# Sixteen Edits to a Two-Helix Minibinder for an NHLP Leader Domain

Target, an NHLP leader peptide domain-containing protein from Actinoplanes (possibly one domain of it): MSAEETDFSEFDRAYQGLLAKVWGDDAALAALLADPKQFAVEAGLPVDPAATVTVDRSQPEELLTRTEILQAFHGTPGTHVLRVPEHAPIDLSELTDEDLELIAAGINVNINLYQAK

Starting binder, a 67-residue minibinder: RRRRRRRIEILERIIRVARRVAAEIEREMRRGRRLSRRRRRRLWFRHFNLEILILLALQAIRALRRA

The binder approaches the target with two helices. The target's site combines three regions: an early helical stretch from E5 to W23, a middle segment from L63 to I69, and a later stretch from A88 to I107. Greasy residues such as F8, L19, W23, L92, L100, I103 and I107 sit beside charged ones such as E5, D12, R66, D97 and E101. A binder therefore has both oily surface to cover and charges to answer.

Everything below, structures and binding effects alike, is a computed estimate that only experiments could confirm. Each mutant is compared with the baseline, meaning the best design so far.

## 1. R7D/E26D

Q: What happens when R7 and E26, both on the binder's first helix, become aspartates?

A: The double mutant is predicted to bind worse, so the baseline stays. In the baseline, R7 forms a salt bridge with the target's D97 and hydrogen-bonds to the backbone of L92 and L95, while E26 pairs with the target's R13. The mutant has no reliable modelled placement, so its new contacts can't be read. An acid at position 7 would probably repel D97, though the two substitutions aren't separated.

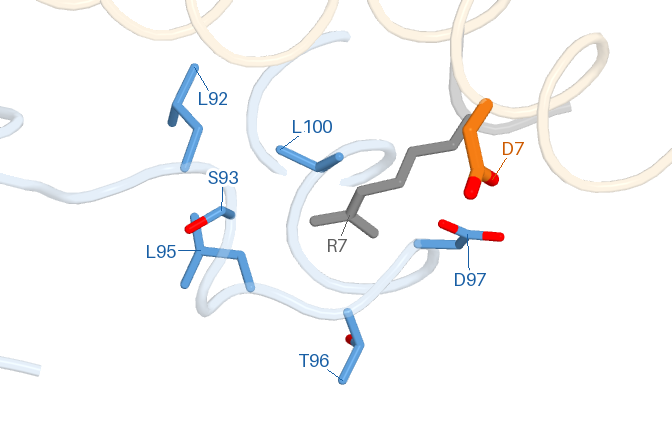
R7D, laid onto the earlier design's pose, near the target's L92, L95, D97 and L100; old side chain gray, new one orange, target residues blue. Only one of the repeated predictions is pictured each time, with dashes for its possible hydrogen bonds; the text goes by what most predictions agree on, which may be fewer bonds.

## 2. V17L

Q: Does one extra carbon matter at V17, in the middle of the first helix?

A: V17L is predicted to be beneficial, and it becomes the baseline. V17 touches only the target's I107, while L17 reaches both A104 and I107. The likely reason is size: a longer greasy side chain covers more of this greasy patch.

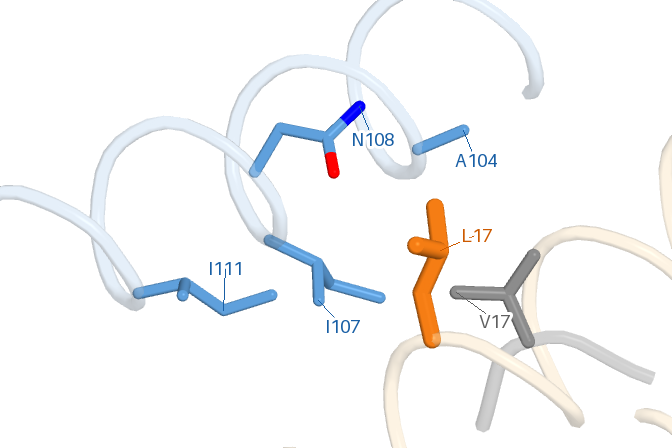
V17L beside the target's A104, I107, N108 and I111.

## 3. R7K

Q: Can lysine stand in for arginine at position 7, keeping the positive charge?

A: Here the substitution is predicted to be deleterious, and the baseline is unchanged. R7 bonds to the backbone of the target's L92 and L95, pairs with D97 and rests against L100. With K7 the model finds no dependable placement. Lysine keeps the charge but offers fewer hydrogen bonds, which may contribute; the contacts alone don't settle it.

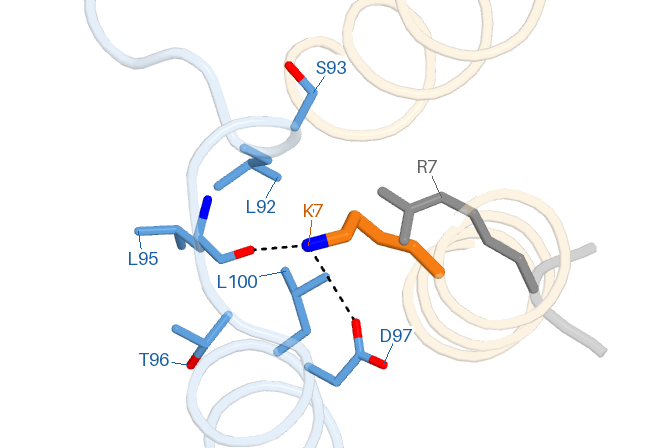
R7K near the target's L92, L95, D97 and L100.

## 4. R7K/F45E

Q: What if the same lysine arrives together with F45E, on the second helix?

A: The modelled interface improves greatly, and this double mutant becomes the baseline. K7 now pairs with the target's D97, hydrogen-bonds to the backbone of L95 and touches S93 and L100. At position 45, F45 lies against the target's L63, whereas E45 hydrogen-bonds to T67. The whole pose also shifts. Since R7K alone fares worse, the gain seems to depend on F45E or on the pairing, but F45E is never tried alone. A polar side chain plausibly suits the polar T67.

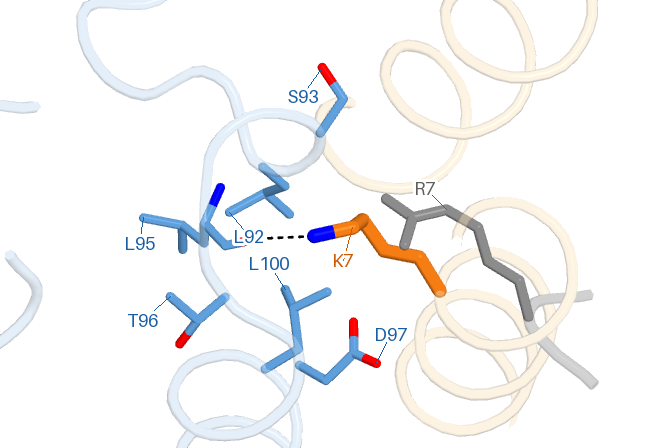
R7K, as it sits in the double mutant, near the target's S93, L95, D97 and L100.

## 5. K7E

Q: How does position 7 respond when its charge is reversed?

A: K7E is predicted to be severely damaging, so the baseline stays. K7 holds a salt bridge with the target's D97 and a hydrogen bond to the backbone of L95; the glutamate mutant gives no trustworthy pose. Like charges repel, so E7 facing D97 is the probable problem, and here no second substitution clouds the comparison.

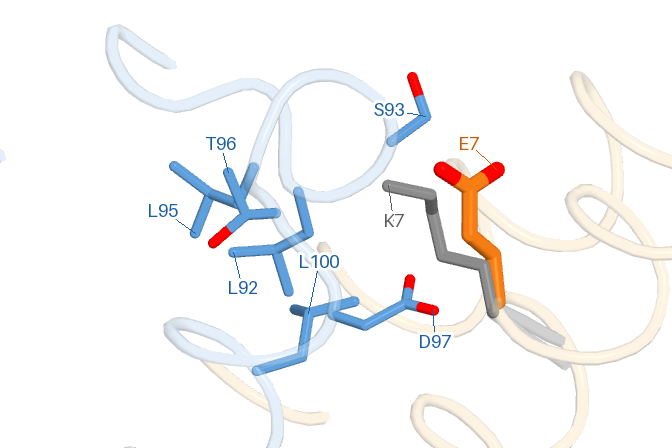
K7E, laid onto the earlier design's pose, near the target's S93, L95, D97 and L100.

## 6. I52M

Q: What does a longer, more flexible side chain do at I52, on the second helix?

A: This mutant is predicted to bind better and becomes the baseline. I52 makes only light contact with the target's Q16, L19 and L63. M52 gives up L63 but settles more firmly against Q16 and L19. Methionine's length and flexibility probably help it fill the space there.

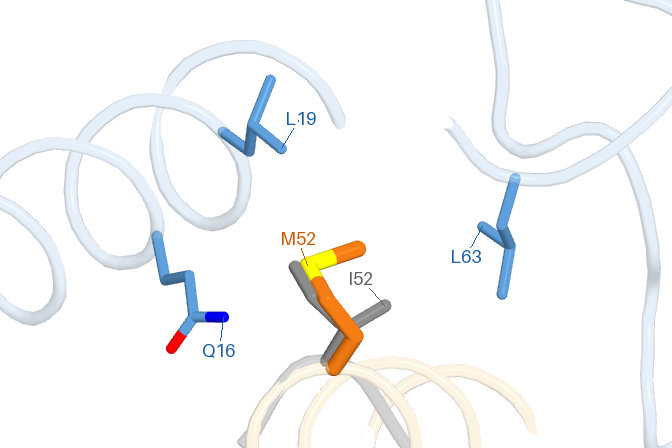
I52M near the target's Q16, L19 and L63.

## 7. I10M/R30Q

Q: Does methionine also suit I10, on the first helix, when R30 becomes glutamine?

A: The pair is predicted to be damaging, and the baseline holds. M10 touches the same target residues as I10: D97, L100 and E101. R30 has only a faint contact with the target's E5, and Q30 has no consistent one. Elsewhere, K7 loses its salt bridge with D97. The direct contacts at the two edited positions don't explain the result, and neither substitution can be singled out.

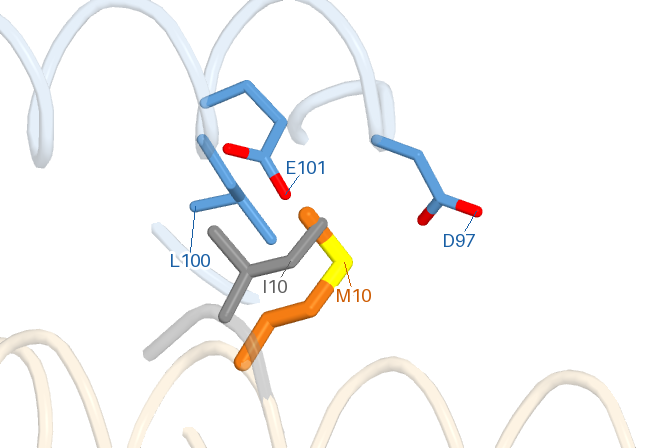
I10M beside the target's D97, L100 and E101.

## 8. K7L/L55I

Q: Could position 7 work as a greasy contact, with L55 on the second helix changed to isoleucine?

A: The modelled interface deteriorates sharply, so the baseline is kept. K7 serves the target's D97 and the backbone of L95, while L55 lies against Q16, A20 and W23. The mutant has no dependable pose to compare. Leucine cannot form a salt bridge with D97, a likely part of the loss, but the share due to L55I is unknown.

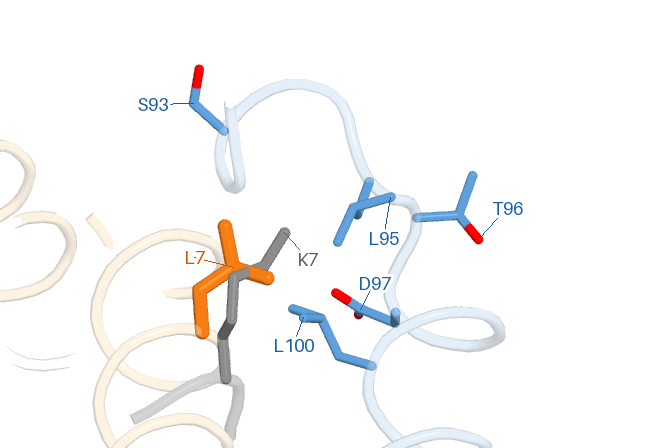
K7L near the target's S93, L95, D97 and L100.

## 9. R40H/E45L

Q: What follows when R40 becomes histidine and E45 becomes leucine, both on the second helix?

A: The double mutant is predicted to bind much worse, and the baseline remains. R40 has no lasting target contact, while H40 gains a hydrogen bond to the target's E5. E45 bonds to T67 and to the backbone of R66 and T67; L45 keeps only its contact with R66. Losing those polar contacts may outweigh the gain at E5, although the pair is not separated.

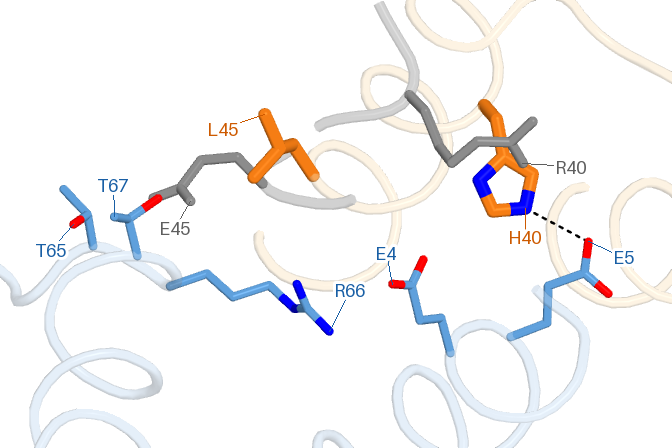
R40H and E45L near the target's E5, R66 and T67.

## 10. L56A

Q: How much does the bulk of L56, on the second helix, contribute?

A: L56A is predicted to be strongly deleterious, leaving the baseline as it was. L56 covers the target's L63 and L92, but A56 reaches only L92. E45 also loses its contacts with R66 and the backbone of T67. As a lone substitution, this points to leucine's size: alanine is probably too short to cover this greasy spot.

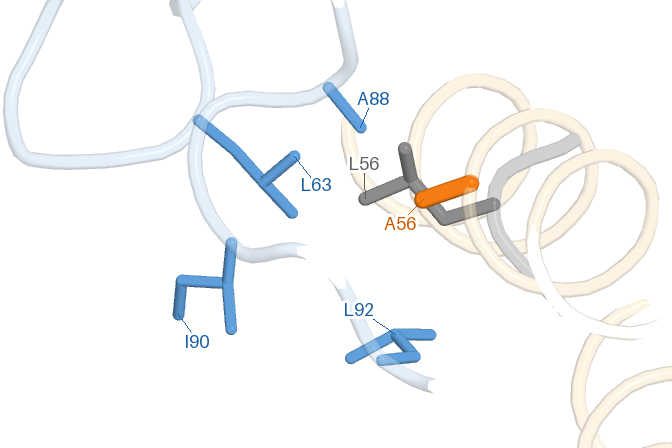
L56A near the target's L63, A88, I90 and L92.

## 11. L55H/L64F

Q: Can L55 take a polar ring while L64, near the end of the second helix, takes a greasy one?

A: Together they are predicted to be damaging, and the baseline stands. H55 keeps the target's Q16 and A20 but swaps W23 for G17. F64 stays on S93, as L64 does. Histidine's polarity may fit poorly beside A20 and W23, but the pairing leaves the cause open.

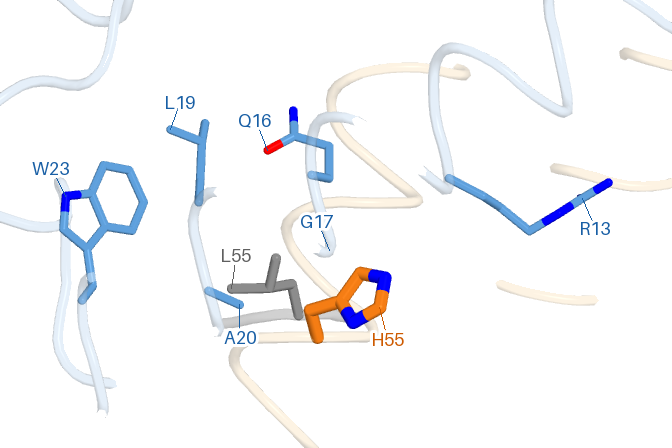
L55H near the target's Q16, G17, A20 and W23.

## 12. L55M/L64P

Q: What if L55 becomes methionine instead, and L64 becomes proline?

A: This combination is also predicted to bind worse, so nothing carries forward. M55 still covers the target's A20 and W23, trading Q16 for L19. P64 loses the contact with S93. Proline commonly disrupts helices, which could matter here, but the effects of the two substitutions remain entangled.

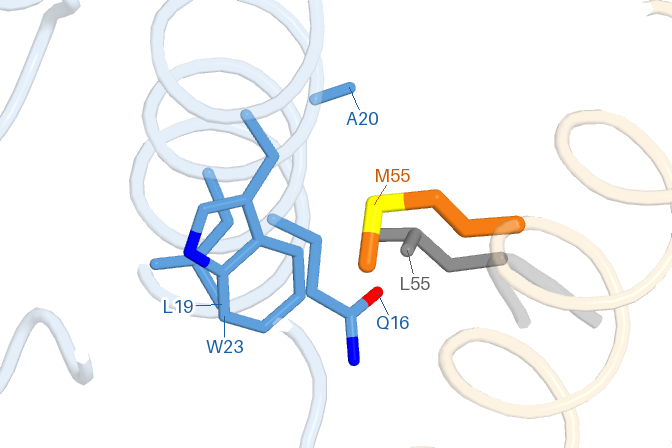
L55M near the target's Q16, L19, A20 and W23.

## 13. R6L/I14Y

Q: How does the first helix fare with leucine at R6 and tyrosine at I14?

A: The result is predicted to be highly damaging, and the baseline is retained. R6 forms a salt bridge with the target's E101; L6 has no lasting contact. I14 nestles against L100, I103 and A104, whereas Y14 touches only I107. Lost charge pairing and a bulkier ring are both plausible causes, and this mutant can't rank them.

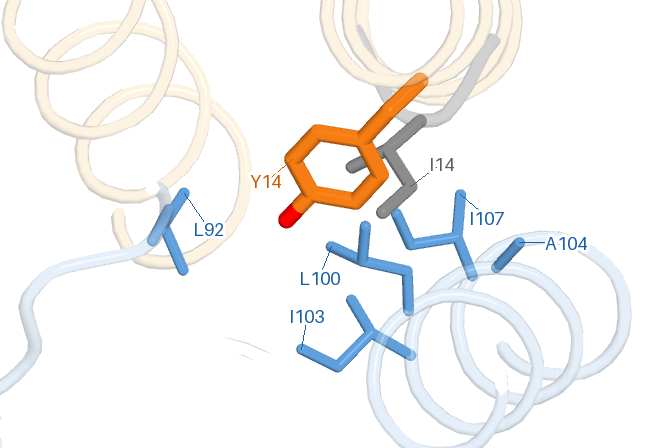
I14Y near the target's L100, I103, A104 and I107.

## 14. R30H/W44F

Q: Does a smaller aromatic ring serve at W44, on the second helix, alongside R30H?

A: The pair is predicted to be neutral, and the baseline is not replaced. W44 touches the target's F8 and R66; F44 keeps both and adds E5. R30 has only a faint contact with E5, and H30 has none. The similar contacts fit the similar result.

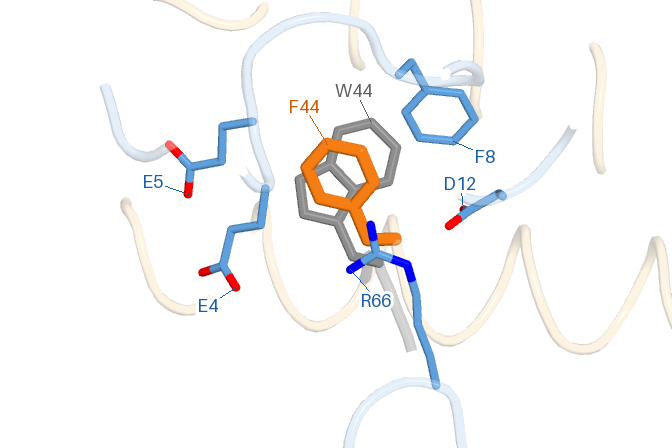
W44F near the target's E5, F8, D12 and R66.

## 15. E51M

Q: Is there anything to gain from a greasy side chain at E51, on the second helix?

A: E51M is predicted to be tolerated, with essentially no change, so the baseline stays. Both E51 and M51 only graze the target's Q16. A position with so little contact probably has little direct influence.

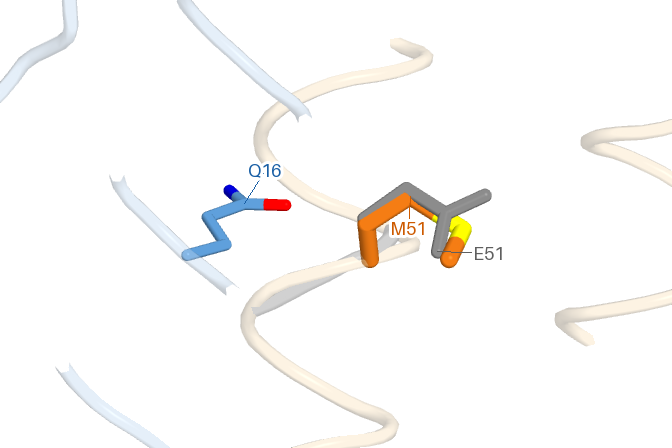
E51M near the target's Q16.

## 16. W44I/E51G

Q: What happens if position 44 gives up its aromatic ring altogether, while E51 becomes glycine?

A: The double mutant is predicted to be advantageous and becomes the baseline. I44 keeps W44's contacts with the target's F8 and R66, and G51 still only grazes Q16. Elsewhere, M29 gains F8, L55 gains L19 and Q59 gains W23, while E45 loses its contacts with R66 and the backbone of T67. The direct contacts don't explain the gain, and neither substitution earns it alone.

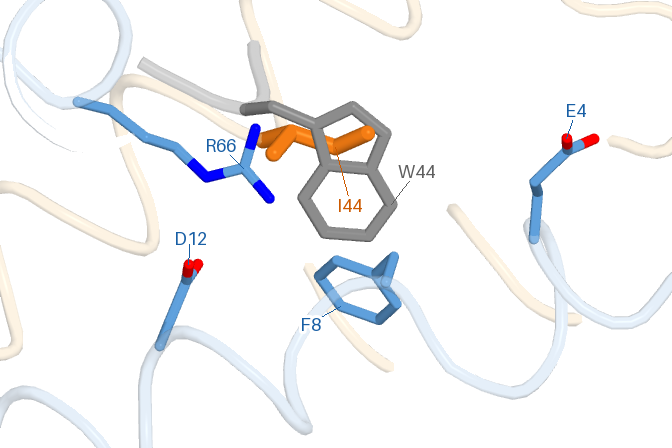
W44I near the target's F8, D12 and R66.

## The final design

The last mutant is the overall best, predicted to bind much better than the starting design. It carries R7K/V17L/W44I/F45E/E51G/I52M.

Final binder: RRRRRRKIEILERIIRLARRVAAEIEREMRRGRRLSRRRRRRLIERHFNLGMLILLALQAIRALRRA

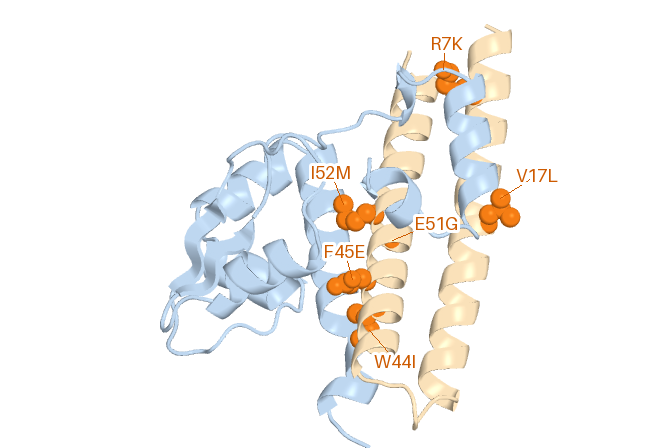
The whole final complex, target pale blue and binder pale orange, with side chains that differ from the start as orange spheres.

## What this target wants from a binder

On the first helix, the predictions favor a positive charge at position 7, facing the target's D97. Acids do badly there, and leucine does too, though only alongside L55I. Lysine succeeds only once F45E is present. R6 and R13 also answer the target's acids, D97 and E101. Between these charges, the helix needs greasy side chains: I10, L11, I14 and L17 cover L92, L100, I103, A104 and I107. Leucine beats valine at 17, while the cases for isoleucine at 10 and 14 rest on paired substitutions.

On the second helix, F48, M52, L53, L55 and L56 form the greasy core. Methionine is favored over isoleucine at 52, and full leucine size matters at 56. Every replacement tried at 55 fares worse, but always with a partner. Position 44 doesn't require an aromatic ring, and 51 appears permissive. Glutamate at 45 looks favorable, with doubt, because its changes always come in pairs and its contacts fade in the final model.

The predictions advise against placing acids opposite D97, trimming the greasy core, or assuming that a substitution that fails alone will fail in every background.